Interviewer: The target is the antitoxin SocA-like Panacea domain-containing protein from the Terrabacteria group: MTIRQFADHVISVSNSKGNGITNLQLQKVMYFALGNYIRENGIDDLVFDVYTEPFEAWTYGPVVRSEYFRHKSFGRYTIRSNGEYNRNYINFDKYILKYMKKSPNELVEESHMHSTWLKNREAILRQVPIEYELEDLSRDFAI

The starting design is a 76-residue minibinder: NIKELEEQQHDVYEATEEELKKLRREAKAAVAASKGKKDAKEIEKAFKAKAEKVVAEIDKEIARLSKMIKEEKAKQ

Folding the sequences together gives this model.
């Protein structure tokens, strides 16, 4: 299992509700779904299986680099892909549904309030590479 | 409408991330070509100033779009 399979799951869940999902929303929804799962369940085997590529701290919040570039051609528009529902990820669905309803700005602002982004803000703005470790997610979502 | 305004915010965020990464690549290349630590420090300082200016200008545009979205939501 990989973070790409998780991304495809998020796309599938969003499509099933008739909304579709943009690249920006996808990156943030993955972040909030995983972080909220960790808050309720801890860092378990499912989390290790999903987290095969770390989130990077970009100027406007967390991004999985490979997934960002995979969907870049859609620009601001909905990703034109069916996704692929994966039953192993069903326990993320409630978080995906909650966060897919938020605007891009709401998602960016909420991510900026987490301690990993805040404490590294100056470095992030200077484009120094900063990656989220699972322990960062656990700490940021605990508060 | 709200969807169009949110799409414009997405464009602004994406374009800004791409510009900042481009500026970093240029600064990194200039540092690699530089002949001393003093030149490298000046290049990094110029990059930092450019990046901060870009973000400050874009934050104004994001705030403008956010205000418009808030106003449109209040009509619903």
């Amino acid at each position: 299992m990989t973070i790409r399979q998780f991304a495809d799951h998020v796309i599938s869940v969003s499509n099933s509700k008739g909304n579709g999902i943009t690249n920006l929303q996808l990156q943030k929804v993955m972040y909030f779904a995983l972080g909220n799962y960790i808050r309720e369940n801890g860092i378990d085997d499912l989390v290790f299986d999903v987290y095969t590529e770390p989130f990077e701290a970009w100027t406007y919040g967390p991004v999985v680099r490979s997934e960002y570039f995979r969907h870049k051609s859609f620009g601001r528009y909905t990703i034109r892909s069916n996704g692929e529902y994966n039953r192993n990820y069903i326990n993320f669905d409630k978080y995906i549904l909650k966060y897919m309803k938020k605007s891009p700005n709401e998602l960016v602002e909420e991510s900026h309030m987490h301690s990993t982004w805040l404490k590294n803000r100056e470095a992030i703005l200077r484009q120094v590479p900063i990656e989220y470790e699972l322990e960062d997610l656990s700490r940021d979502f605990a508060i | 409408n709200i969807k169009e305004l949110e799409e414009q915010q997405h464009d602004v965020y994406e374009a800004t991330e791409e510009e900042l990464k481009k500026l970093r690549r240029e600064a990194k290349a200039a540092v690699a070509a530089s002949k001393g630590k003093k030149d490298a420090k000046e290049i990094e300082k110029a990059f930092k100033a450019k990046a901060e200016k870009v973000v400050a200008e874009i934050d104004k545009e994001i705030a403008r779009l956010s205000k418009m979205i808030k106003e449109e939501k209040a009509k619903q």

Where do they meet?

Designer: The binder's first helix runs past target Arg76, Leu24 and the Trp58–Tyr60 loop to Gln127. Its second helix meets target Glu122, Leu125, Arg126 and Asn105. All structures and binding outcomes here are computed, not measured.

Interviewer: Is p.Ile62Ser predicted to improve on the starting binder?

Designer: No, it comes out roughly equal. Isoleucine and serine alike only graze target Asn105 from the second helix, so little seems to be at stake. The start remains our baseline, the best design so far.

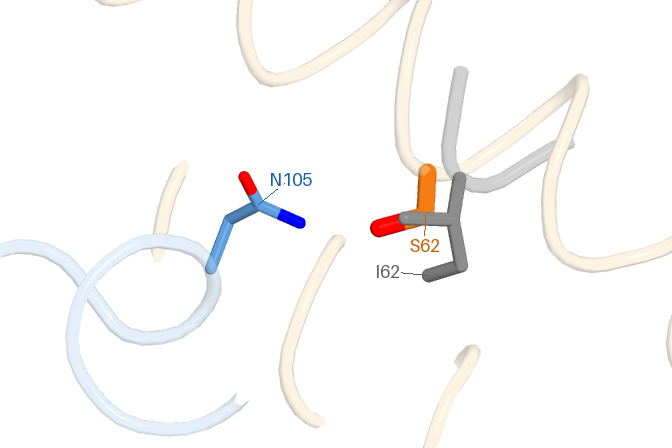
Binder p.Ile62Ser beside target Asn105, with the old side chain gray, the new one orange and target residues blue. In every panel, a dashed line is a polar contact in that particular model; the text goes by what most predictions agree on, which may be fewer bonds.

Interviewer: Do p.Ala27Glu and p.Ala51Arg together gain affinity?

Designer: Yes, predicted affinity improves greatly, and this becomes the baseline. On the first helix, Ala27 has no lasting contact, whereas Glu27 forms a salt bridge with target Arg126. On the second, Ala51 hardly reaches target Leu125, whereas Arg51 lies against Leu125 and Arg126, despite the like charge. Longer side chains probably span a gap, though this round cannot separate their contributions.

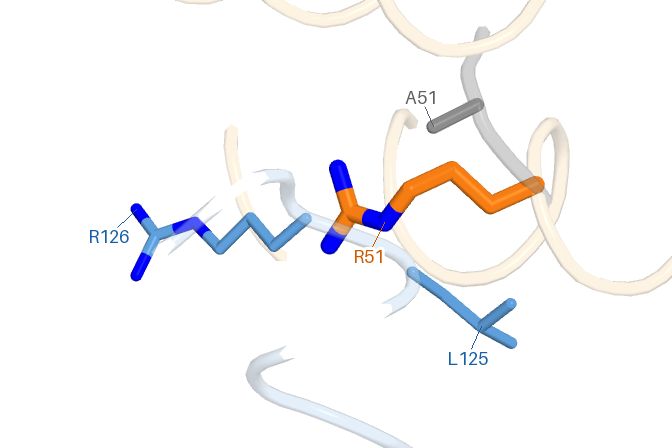
Binder p.Ala51Arg with target Leu125 and Arg126.

Interviewer: Would p.Arg24Met with p.Arg51Leu hurt binding?

Designer: Yes, it's predicted to hurt badly. Binder Met24 keeps the arginine's packing against target Arg126 and Gln127, but Leu51 retains only target Leu125. Salt bridges from binder Glu44 to target Arg126 and binder Glu52 to target Arg121 also disappear. Removing the like charges apparently fails to repay those losses.

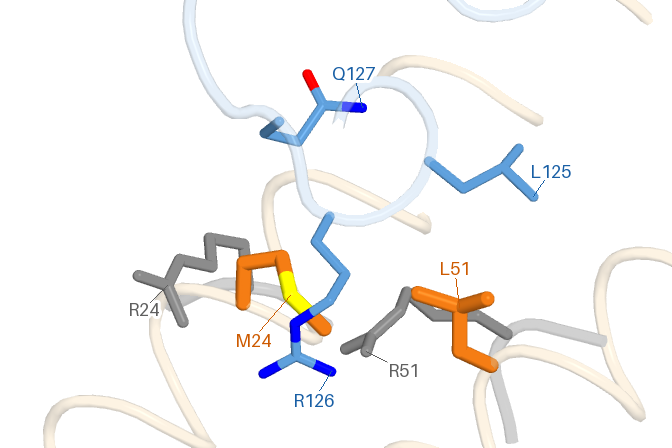
Binder p.Arg24Met and p.Arg51Leu with target Leu125, Arg126 and Gln127.

Interviewer: How does p.Glu17Phe alter recognition of the target?

Designer: Predicted recognition worsens sharply. Midway along the first helix, Glu17 rests against target Trp58 and Thr59 and hydrogen-bonds to Thr59's side chain and backbone. Phenylalanine touches target Trp58 and Tyr60 but cannot make those bonds, suggesting that this loop needs a polar partner.

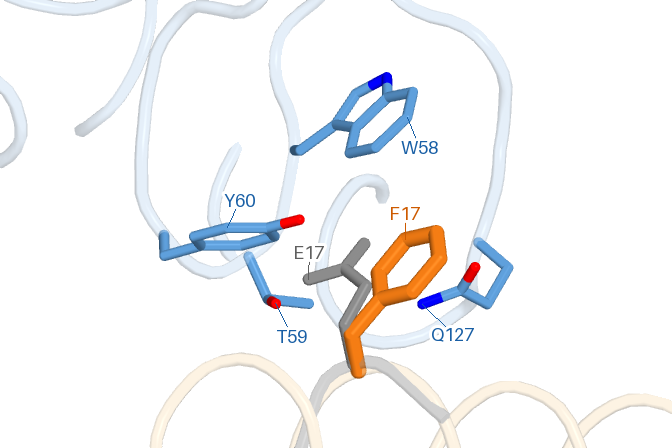
Binder p.Glu17Phe with target Trp58, Thr59, Tyr60 and Gln127.

Interviewer: Any binding penalty from p.Lys3Leu with p.Glu14Gln?

Designer: Yes, a predicted penalty. Both sit on the first helix. Position 3 loses a faint contact with target Thr78, while position 14 still brushes target Tyr68 but no longer Gly75. Binder Glu17 also loses its packing against target Trp58. That may matter, but neither mutation can be blamed alone.

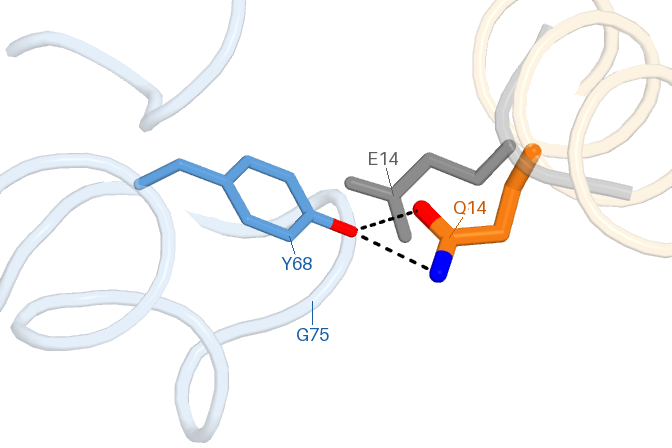
Binder p.Glu14Gln with target Tyr68 and Gly75.

Interviewer: Is p.Arg24Ala expected to beat the baseline?

Designer: No, they are roughly equal. Alanine keeps contact with target Gln127 but leaves Arg126, which also loses its bridge to binder Glu44. Relief from charge repulsion may offset the lost contacts.

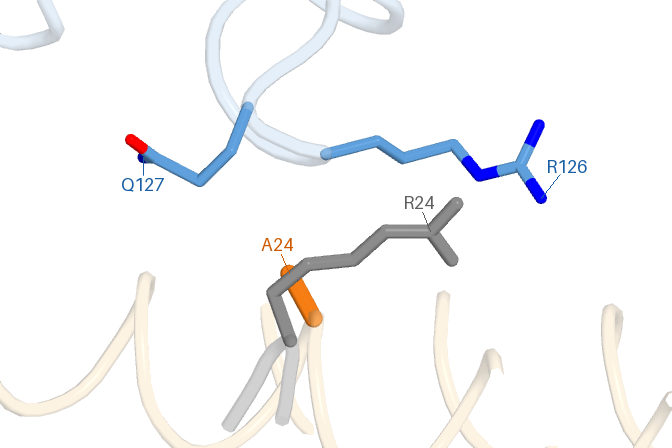
Binder p.Arg24Ala with target Arg126 and Gln127.

Interviewer: Is p.Glu7Gly a gain-of-affinity mutation?

Designer: Yes, modelled affinity improves, and Gly7 joins the baseline. Early in the first helix, Glu7 lies against target Arg76 and Tyr77, whereas glycine only skims Arg76. Binder Glu4 now forms a salt bridge with that arginine. Glycine usually costs helix stability, but here it may make room for a better charge pairing.

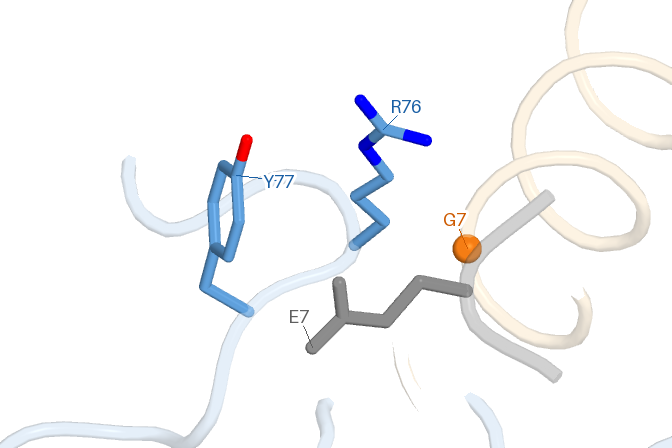
Binder p.Glu7Gly with target Arg76 and Tyr77.

Interviewer: Would p.His10Gln weaken the binder's hold?

Designer: No, the prediction shows no real effect. In this baseline, His10 sits against target Gly75 and Arg76. Glutamine contacts target Thr22, Leu24, Arg76 and Pro104, hydrogen-bonding to Thr22 and the Arg76 backbone. The contacts don't explain why this brings no gain, and His10 stays.

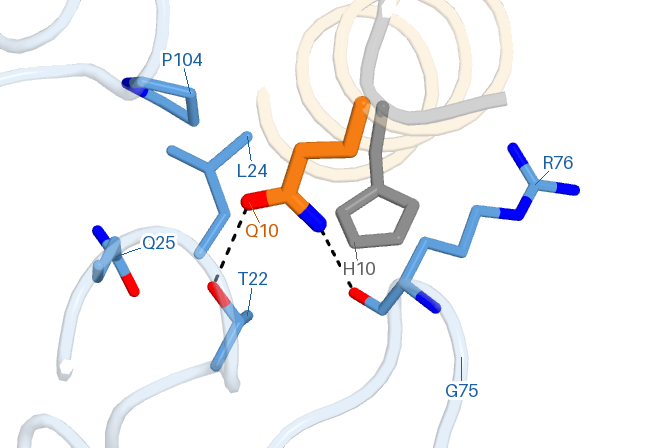
Binder p.His10Gln with target Thr22, Leu24, Gly75, Arg76 and Pro104.

Interviewer: What does p.Tyr13Ala do to recognition?

Designer: Predicted recognition is about unchanged. From the first helix, Tyr13 nestles against target Leu24, Tyr60 and Val108 and hydrogen-bonds to Asn105. Alanine keeps only Tyr60. However, binder Thr16 and Ile62 now settle against that target ring, perhaps compensating.

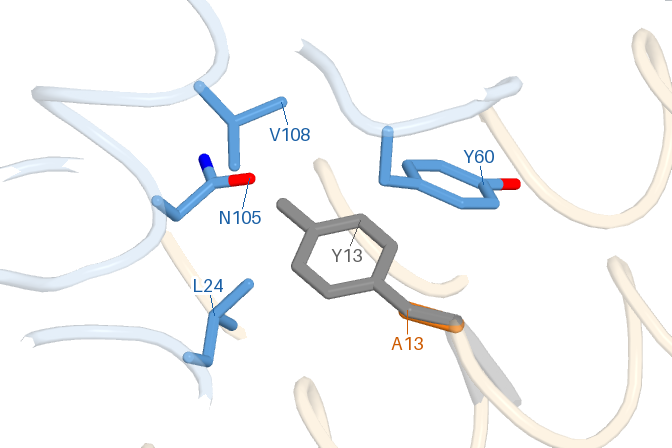
Binder p.Tyr13Ala with target Leu24, Tyr60, Asn105 and Val108.

Interviewer: Does p.Glu14Asp carry a penalty?

Designer: None is predicted, and no bonus either. Binder Glu14 hydrogen-bonds to target Tyr68 in the current baseline, and aspartate does too, so the shorter acid appears to reach far enough.

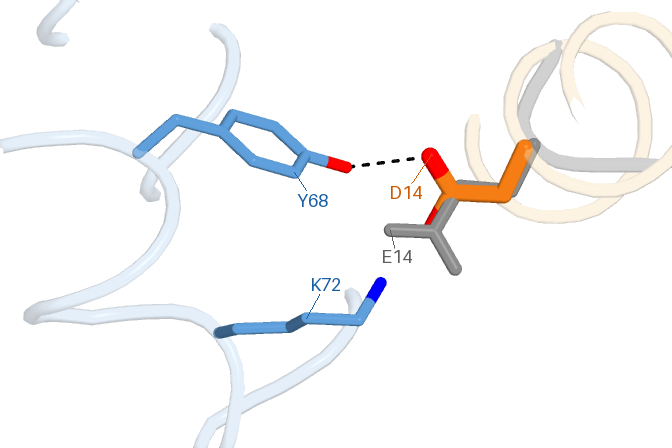
Binder p.Glu14Asp with target Tyr68 and Lys72.

Interviewer: Is p.Ile58Ala predicted to be an improvement?

Designer: Yes, and it is carried forward. Ile58, on the second helix, has no stable target contact, and alanine just brushes target Tyr60. Meanwhile binder Thr16 and Ile62 gain packing against Tyr60. Removing bulk plausibly lets both helices close in on the ring.

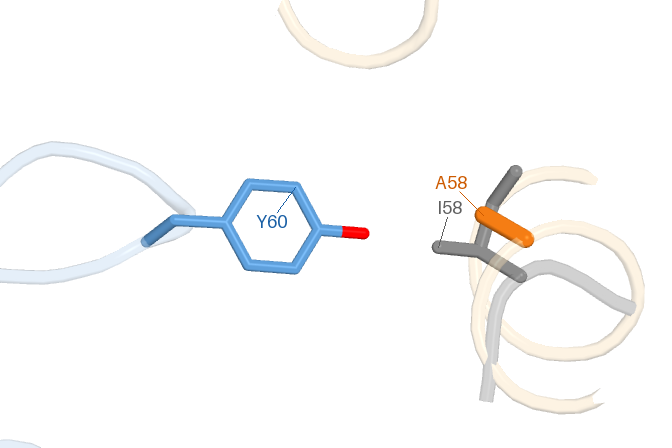
Binder p.Ile58Ala with target Tyr60.

Interviewer: Does p.Arg24Val raise affinity?

Designer: No, computed affinity is about the same. Valine preserves packing against target Arg126 and Gln127 without the like charge. Other contacts lapse, including binder Glu44's bridge to target Arg126, so the effects may cancel.

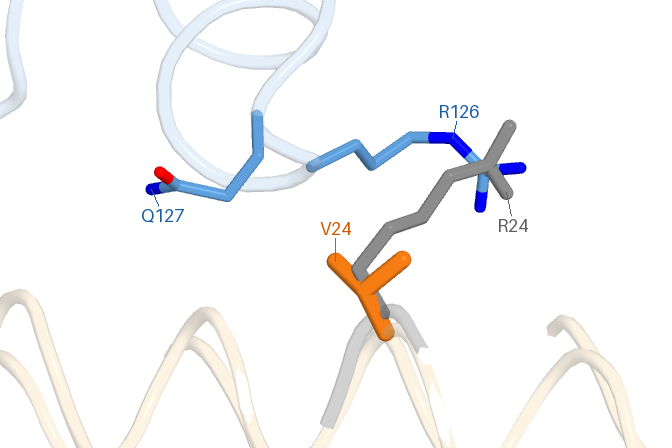
Binder p.Arg24Val with target Arg126 and Gln127.

Interviewer: Would p.Arg51Trp hurt how the binder sticks?

Designer: Yes, it's predicted to hurt. Tryptophan still covers target Leu125 and Arg126 and adds Glu122. But binder Leu20 and Lys48 lose packing against target Leu125 and Glu122 respectively, and binder Glu52 loses its bridge to target Arg121. The rigid ring may crowd out neighbours that flexible arginine accommodates.

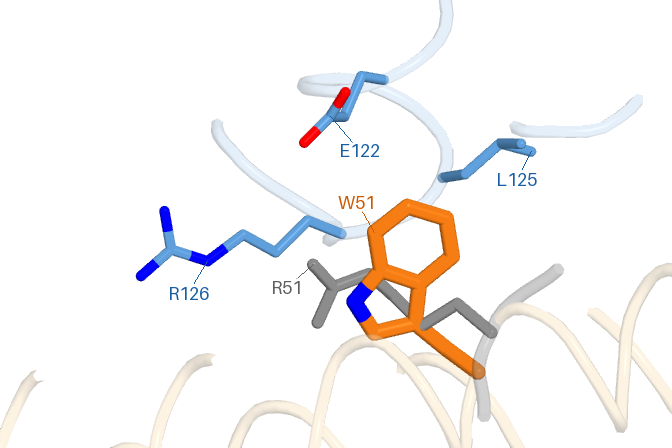
Binder p.Arg51Trp with target Glu122, Leu125 and Arg126.

Interviewer: How does recognition respond to p.Gln8Arg?

Designer: It is essentially unchanged in the prediction. Either side chain makes only glancing contact with target Arg76, probably too little for the added charge to matter.

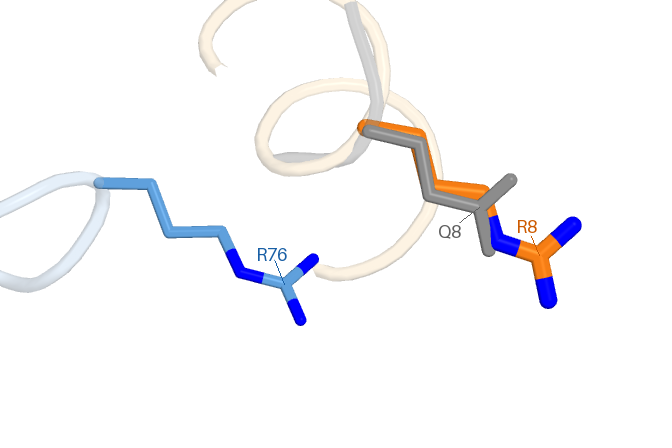
Binder p.Gln8Arg with target Arg76.

Interviewer: Any cost to p.Lys21Asn?

Designer: No predicted cost, and no benefit. On the first helix, asparagine keeps lysine's packing against target Gln127 and adds a hydrogen bond to it. Binder Asp59 gains one to target Tyr60, but binder Arg51 loses its packing against target Leu125, possibly an even trade.

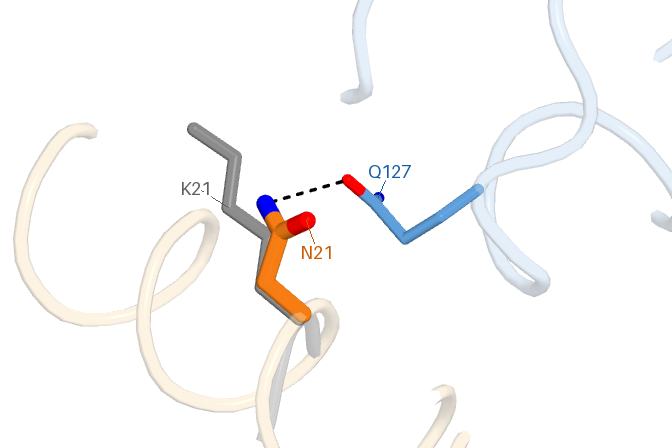
Binder p.Lys21Asn with target Gln127.

Interviewer: Is p.Asp11Asn expected to improve on the baseline?

Designer: No, it ranks about level. The neutral amide gives up aspartate's salt bridge and scarcely touches target Arg76. Binder Glu4 still pairs with that arginine, and binder Asp59 gains a hydrogen bond to target Tyr60, which may cushion the loss.

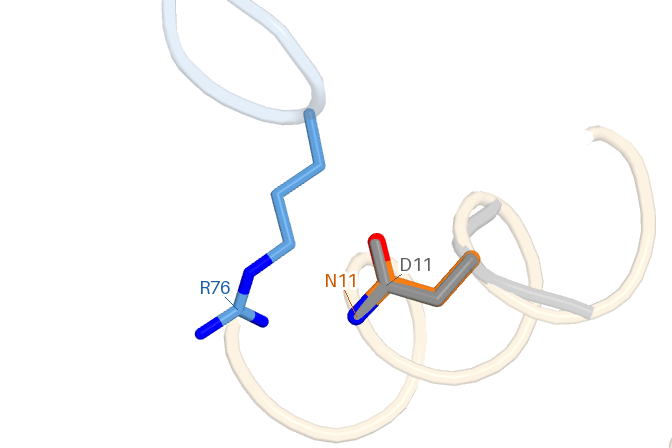
Binder p.Asp11Asn with target Arg76.

Interviewer: Which design ranks best overall?

Designer: The one carrying p.Glu7Gly, p.Ala27Glu, p.Ala51Arg and p.Ile58Ala. Its predicted binding is far better than the start's, with a confidently modelled interface: NIKELEGQQHDVYEATEEELKKLRREEKAAVAASKGKKDAKEIEKAFKAKREKVVAEADKEIARLSKMIKEEKAKQ

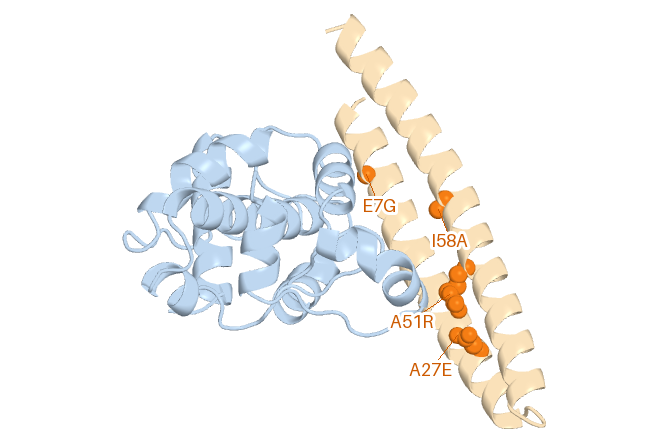
The whole final complex, with the target pale blue, the binder pale orange and side chains that differ from the start as orange spheres.

Interviewer: So what does this target want from a binder?

Designer: The predictions favor a hydrogen-bond acceptor, binder Glu17, at target Thr59. Around target Leu125 and Arg126 they favor the binder's acidic Glu27 together with long, flexible Arg51, supported by salt bridges from Glu44 and Glu52. They also favor small residues at binder positions 7 and 58, apparently so that neighbours can reach target Arg76 and Tyr60.

Binder positions 8, 10, 11, 13, 14, 21, 24 and 62 tolerate the single mutations tried, without a predicted gain. The changes to avoid are phenylalanine at 17, tryptophan at 51, and the pairs Met24 with Leu51 and Leu3 with Gln14. Each of those swaps a charged side chain for a hydrophobic one and costs contacts elsewhere along the interface.